# Tuning an antibody Fv against a Saccharibacteria winged helix-turn-helix regulator

Target, a transcriptional regulator from Candidatus Saccharibacteria bacterium: MIKTNNVEILKALADETRLRLLSKIVDSKRPTLTCEIIDSCASFLELSQPTISHHINKLVLAGILNEHKQSKQKAYTLNFMLLESIGIDIAKLSNQ

Starting Fv: VH: EVQLVESGGGLVQPGGSLRLSCAASGFTLDDYFSHWVRQAPGKGLEWVGLIFPSLGRTIYDPKFQDRATISADNSKNTAYLQMNSLRAEDTAVYYCARNSQNGLDYWGQGTLVTVSS VL: DIQMTQSPSSLSASVGDRVTITCRASRDILFYVNWYQQKPGKAPKVLIYYDDFLEEGVPSRFSGSGSGTDYTLTISSLQPEDFATYYCLQAYRARLTFGQGTKVEIK

This is the structural model for those sequences.
Amino acid sequence: MIKTNNVEILKALADETRLRLLSKIVDSKRPTLTCEIIDSCASFLELSQPTISHHINKLVLAGILNEHKQSKQKAYTLNFMLLESIGIDIAKLSNQ
Amino acid sequence: EVQLVESGGGLVQPGGSLRLSCAASGFTLDDYFSHWVRQAPGKGLEWVGLIFPSLGRTIYDPKFQDRATISADNSKNTAYLQMNSLRAEDTAVYYCARNSQNGLDYWGQGTLVTVSS
Amino acid sequence: DIQMTQSPSSLSASVGDRVTITCRASRDILFYVNWYQQKPGKAPKVLIYYDDFLEEGVPSRFSGSGSGTDYTLTISSLQPEDFATYYCLQAYRARLTFGQGTKVEIK
Repeated sequence: MIKTNNVEILKALADETRLRLLSKIVDSKRPTLTCEIIDSCASFLELSQPTISHHINKLVLAGILNEHKQSKQKAYTLNFMLLESIGIDIAKLSNQ
Repeated sequence: EVQLVESGGGLVQPGGSLRLSCAASGFTLDDYFSHWVRQAPGKGLEWVGLIFPSLGRTIYDPKFQDRATISADNSKNTAYLQMNSLRAEDTAVYYCARNSQNGLDYWGQGTLVTVSS
Repeated sequence: DIQMTQSPSSLSASVGDRVTITCRASRDILFYVNWYQQKPGKAPKVLIYYDDFLEEGVPSRFSGSGSGTDYTLTISSLQPEDFATYYCLQAYRARLTFGQGTKVEIK
């Protein structure tokens, strides 16, 4: 279920930390985020876990990330379909 | 309960047109990507295209781009596939499917289109 | 566009056998692969999404694995209800493409 629009997607992308996070997701050999991956992202980006979770939630609410529940863990995948539908190449955008 | 029901199939002559419907229940169509997928008798699955009604966006496989139109009517919670210039090779069962974070998680049972002279 | 080459096109196996089906993408699809099961006269049913996430209600004998361009669906111990045709689907690009299918038949 995706309750979003073009403005909300662009607002979610207009953040340096979120673009860096997305760059890591695009570049990873396993682009799924779990609780373990969130911990890794917090350490790698030198940010607190609540700060990473805040940014992840903004991306989820905008539809850019899909949230998957696995037992006690959460995993995240990029919604390439949504981004492409509005003309965004996330790999190019997040590399800058 | 989530359900999708395709309709509008039948016998069509070559060069003809048809409009297929995909009536959704148990969820709001506007909140999901909807896909059309077809399967010729004895053949594999072939993606036709998608719509995300909330953004008014459609994407098509290039082989259908010039003769297919996917649309939605949110007041009827229904998606549509209009196909023109039909050929014998367009004979297939046409499915609609809901796209969630789990991929194409719900499919209709399909509607058969037969294109013959 | 991304081509998915699925193999084998068919296989025969006995109940209890380990079955593997592979898909090769024409480019790196970053684990954005789904697997579907289809029985004759029925719509496809999602088994595995995003490489190795098992859909709710799907038996644990089904699993996915792979990386880059090469992905595999494994059925660890084939059951009578698993005789069907299986499809991979790349979901890395919005223009979805299916593999050609693998028919699993009883030996």

The site spanned the target's N-terminus, the stretch from I25 to T32, the strands bearing H68 and T77, and the helix from F80 to I86. All structures and binding effects here were computed and would need testing by experiment.

Numbering is sequential along each chain. Binder residues carry VH or VL, and all others are the target's. The parent is the best design so far.

## 1. VL F31L and VL F53H

VL F31 lay against K29, R30 and P31, while VL F53 covered H68, Q70 and A75. The candidate scored far below the parent and had no reliable pose. Both phenyl rings had rested on the target, so either loss could have mattered.

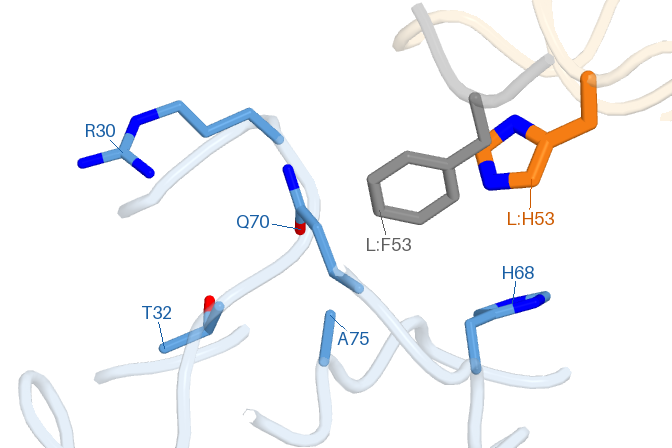
VL F53H near target H68, Q70 and A75, with the old side chain gray, the new one orange and target residues blue. Dashes in these pictures mark polar contacts in a single prediction; the text counts only contacts that most of the models share.

## 2. VL Y32R and VL Y49T

VL Y32 contacted T77, L78 and F80 and hydrogen-bonded to the L78 backbone. VL Y49, in the framework, touched H68. Predicted affinity fell. The complex could not be modelled with confidence, leaving the cause uncertain.

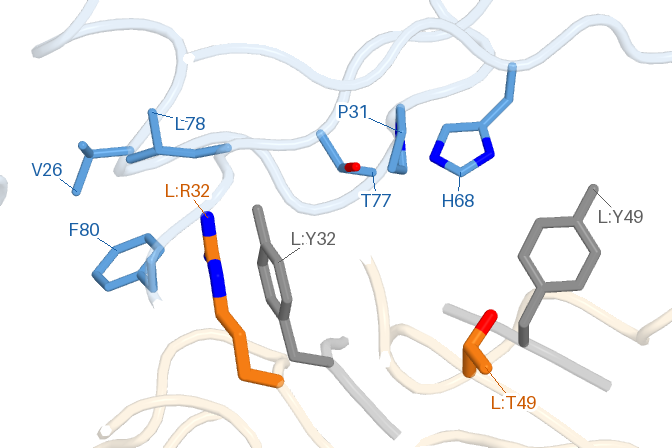
VL Y32R and VL Y49T near target H68, T77, L78 and F80.

## 3. VH F33N and VL F31L

VH F33 nestled among I2, M81, L82 and S85, and VL F31 met the K29 to P31 loop. The calculation disfavored this pair. The leucine still reached R30 and P31, but the asparagine only grazed I2, probably being too small and polar for that greasy patch.

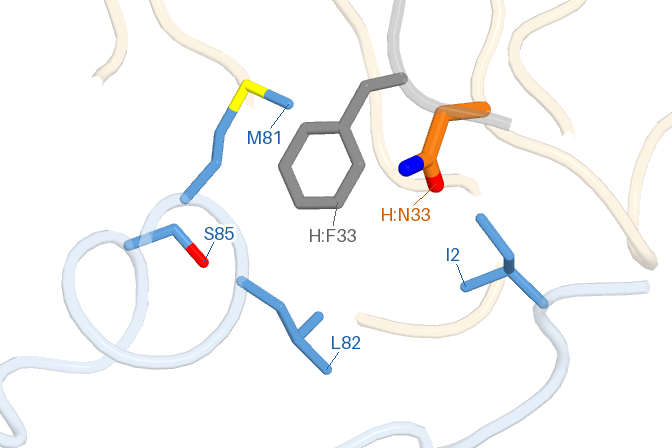
VH F33N beside target I2, M81, L82 and S85.

## 4. VH D31I and VL L30R

VH D31 touched M1 and K3 and shared a backbone hydrogen bond with I2. VL L30 merely brushed V26, S28 and P31.

The candidate was predicted to bind more tightly and became the parent. The isoleucine kept M1 and K3 but lost the I2 bond, while the arginine hydrogen-bonded to the V26 and S28 backbone. A long donor reaching backbone carbonyls is a plausible explanation, though neither swap was tested alone.

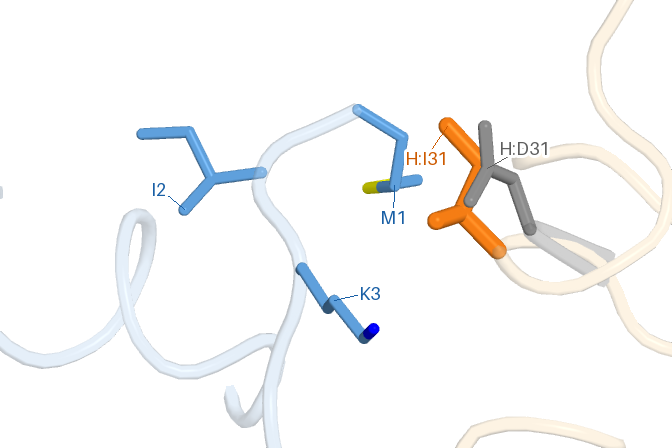
VH D31I beside target M1, I2 and K3.

## 5. VL R30K and VL L96I

VL R30 bonded to the V26 and S28 backbone, and VL L96 leaned on M81. Predicted affinity held level, so the parent stayed. Lysine kept the V26 bond and touched P31, while isoleucine hardly reached M81. Either basic residue appeared workable at VL 30.

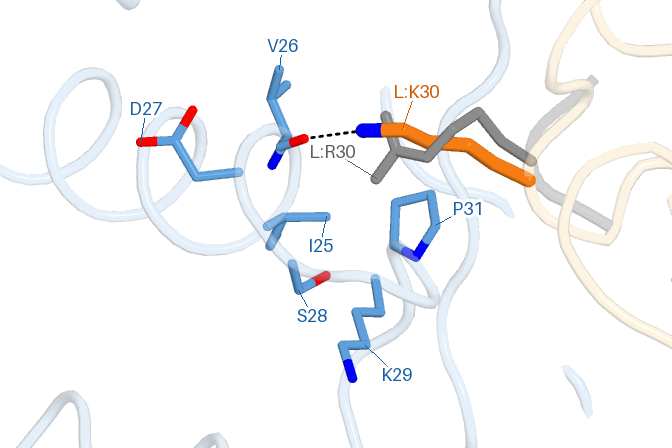
VL R30K near target V26, S28 and P31.

## 6. VH I31V and VH S54W

VH I31 rested on M1 and K3, and VH S54 sat loosely by K3 and T4. This was a poorer predicted binder. The shorter valine lost steady contact and tryptophan only skimmed N5, so the added bulk apparently found nothing to fill.

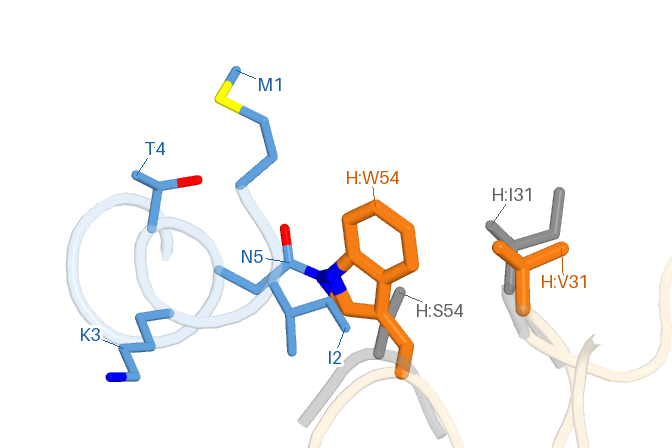
VH I31V and VH S54W along target M1 to N5.

## 7. VL Y32N and VL F53I

VL Y32 engaged T77, F80 and the L78 backbone, while VL F53 lay over H68, Q70 and A75. Predicted affinity fell sharply, and no trustworthy pose emerged. As in candidates 1 and 2, two VL rings had gone together, suggesting that this face needs broad, flat side chains.

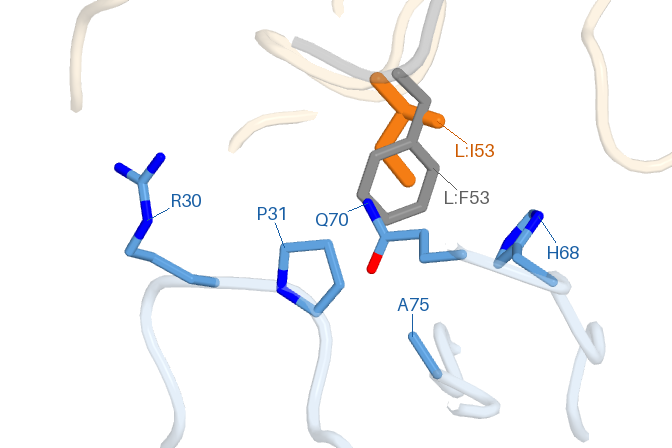
VL F53I near target H68, Q70 and A75.

## 8. VH T58I and VL A91N

Neither original residue touched the target consistently. The candidate scored above the parent and replaced it. The new residues made no steady contact either. Elsewhere, VH S54 gained a bond to the T4 backbone, while VH I31 lost M1, and VH H35 and VH N99 lost M81. These contacts do not readily explain the gain.

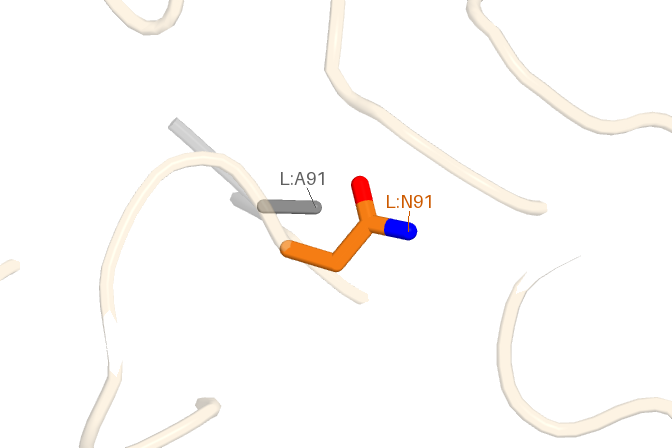
VL A91N, with no target residue close enough to draw.

## 9. VH F33Y and VH N102L

VH F33 sat against M81, L82 and S85, whereas VH N102 scarcely met H68. The calculation strongly disfavored the candidate. Leucine settled against H68, but tyrosine kept only a faint contact with L82. VH F52 also lost L82, and VH L55 lost I86. The extra hydroxyl may have disturbed this hydrophobic cluster.

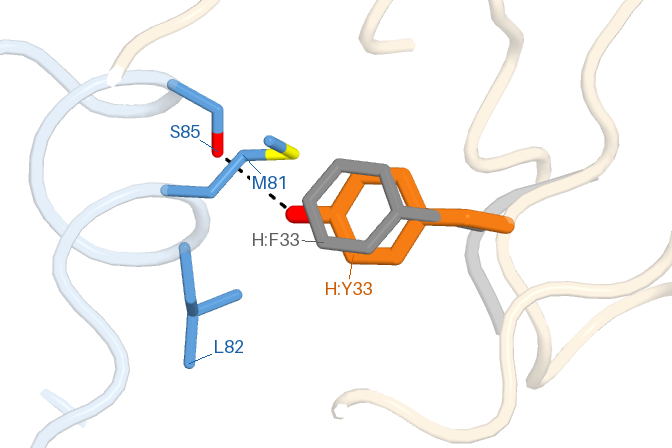
VH F33Y beside target M81, L82 and S85.

## 10. VH F33Y and VH S54R

VH F33 occupied the same patch, and VH S54 bonded to the T4 backbone. Binding was predicted to be much weaker. The pose shifted, with tyrosine bonding to N79 and arginine just brushing L61. VH F52 and VH L55 again lost L82 and I86, casting suspicion on the shared tyrosine swap.

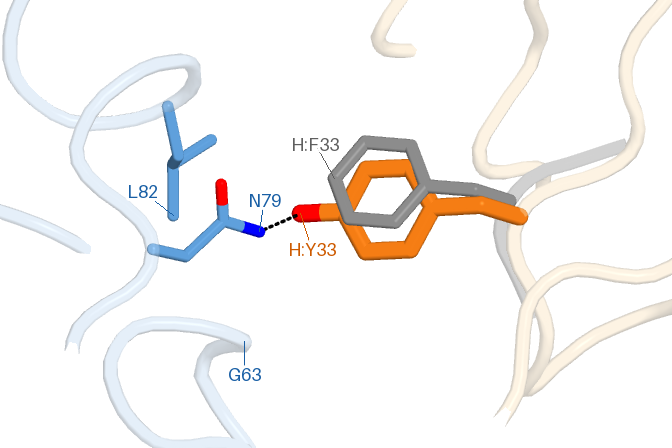
VH F33Y near target G63, N79 and L82, with the old binder laid onto the new pose.

## 11. VH F52W and VL Y92D

VH F52 contacted T4 and L82, and VL Y92 rested against F80. The result was a far poorer predicted binder. Tryptophan kept both contacts, although neighboring VH L55 lost N6 and I86. Aspartate hardly touched F80 or E84. Trading a ring for a negative charge near acidic E84 was probably costly, and the larger tryptophan may have contributed.

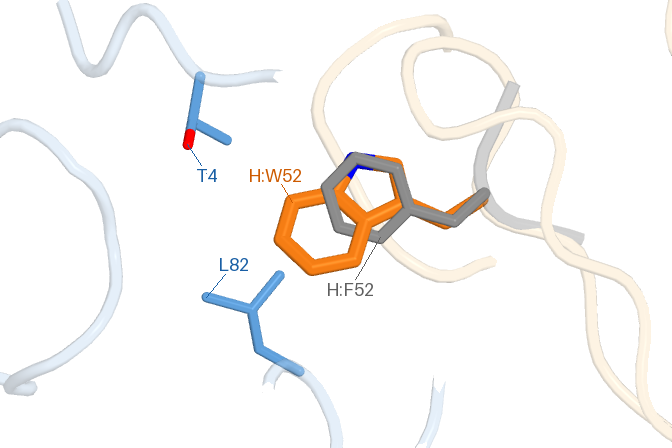
VH F52W beside target T4 and L82.

## 12. VH F52Y and VL Y49L

VH F52 bridged T4 and L82, while VL Y49 touched H68 and hydrogen-bonded to Q70. The candidate scored below the parent. The new tyrosine held L82 but lost T4, and leucine made no lasting contact. Either loss could account for the drop.

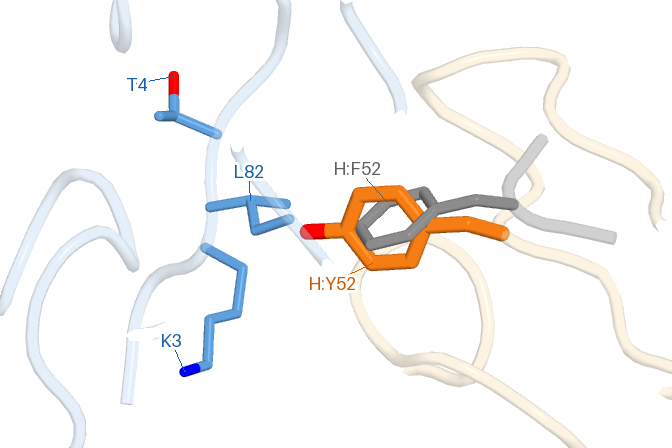
VH F52Y near target K3, T4 and L82.

## 13. VH S34T and VH R57V

VH S34 had no stable target contact, while VH R57 lay against S85 and bonded to its backbone. Predicted affinity rose, making this the new parent.

Threonine remained off the target, and valine kept touching S85 without the bond. VH L55 gained a backbone hydrogen bond with N6, and VL R93 settled against E84. The compact valine may have let CDR-H2 seat better, though the threonine could also have helped.

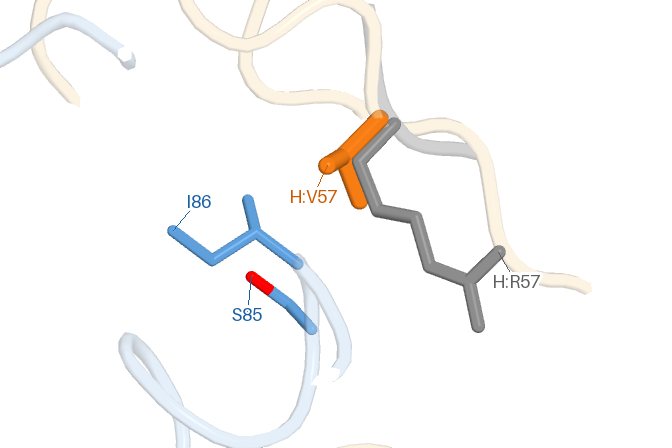
VH R57V beside target S85 and I86.

## 14. VL F31Y and VL Y49F

VL F31 touched the target's R30, and VL Y49 touched H68. The candidate scored about the same, and the parent was kept. Both rings retained their partners, suggesting that the hydroxyl mattered little at either position. VH N102 gained a bond to H68, while VL D51 lost its salt bridge to R30.

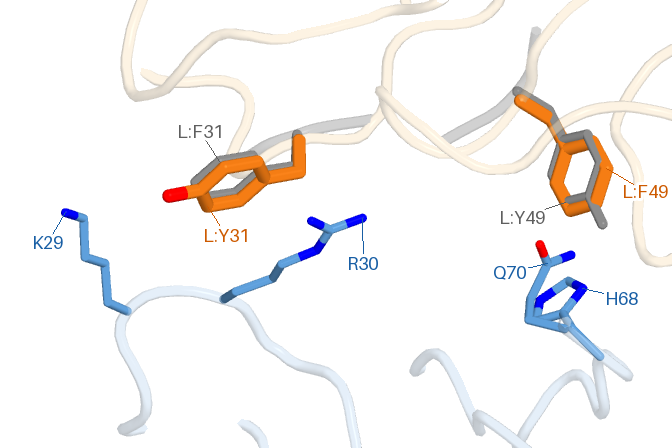
VL F31Y and VL Y49F near target K29, R30, H68 and Q70.

## 15. VH N102L and VL Y32F

VH N102 grazed H68, while VL Y32 contacted P31 and F80 and bonded to the L78 backbone. The pair was predicted to bind more weakly. Leucine reached N66, H68 and T77, but phenylalanine kept only F80. The missing hydroxyl bond is a likely cause, although the leucine appeared only in losing candidates and cannot be cleared.

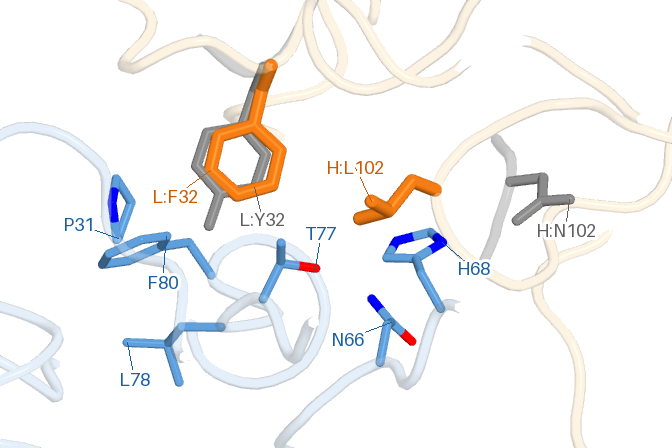
VL Y32F and VH N102L near target P31, N66, H68, T77, L78 and F80.

## What this target wants

Candidate 13 was the best overall, scoring far above the start with a confidently modelled interface. It carried VH D31I, S34T, R57V and T58I, plus VL L30R and A91N.

Final Fv: VH: EVQLVESGGGLVQPGGSLRLSCAASGFTLDIYFTHWVRQAPGKGLEWVGLIFPSLGVIIYDPKFQDRATISADNSKNTAYLQMNSLRAEDTAVYYCARNSQNGLDYWGQGTLVTVSS VL: DIQMTQSPSSLSASVGDRVTITCRASRDIRFYVNWYQQKPGKAPKVLIYYDDFLEEGVPSRFSGSGSGTDYTLTISSLQPEDFATYYCLQNYRARLTFGQGTKVEIK

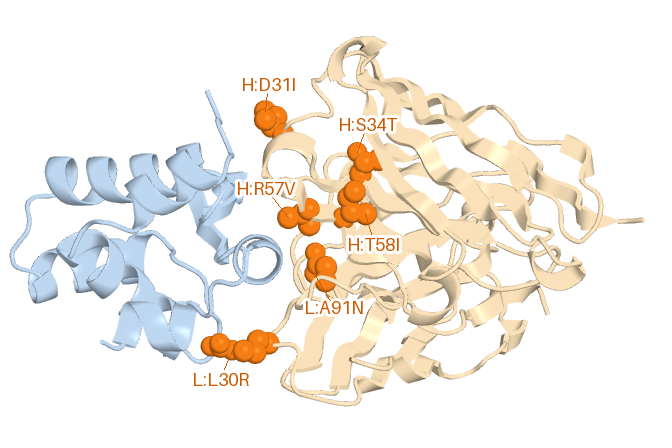
The final complex, with the target pale blue, the binder pale orange and side chains changed from the start as orange spheres.

Since swaps came in pairs, the preferences at single positions are inferences. Around M81 and L82, the predictions favored phenylalanine at VH 33 and VH 52, with small VH S54 bonding to T4, VH L55 against I86 and compact VH V57 against S85.

On the VL side, they favored tyrosine at VL 32 for the L78 backbone, and aromatic rings at VL 53 over H68 and VL 92 against F80. Phenylalanine or tyrosine served at VL 31 and VL 49, and arginine or lysine at VL 30 reached the V26 backbone. VL Y50, VL D51 and VL D52, never varied, engaged the target's R30 in the final model.

The calculations argued against replacing the VL rings with smaller or charged residues, adding polarity at VH 33, or adding bulk at VH 54.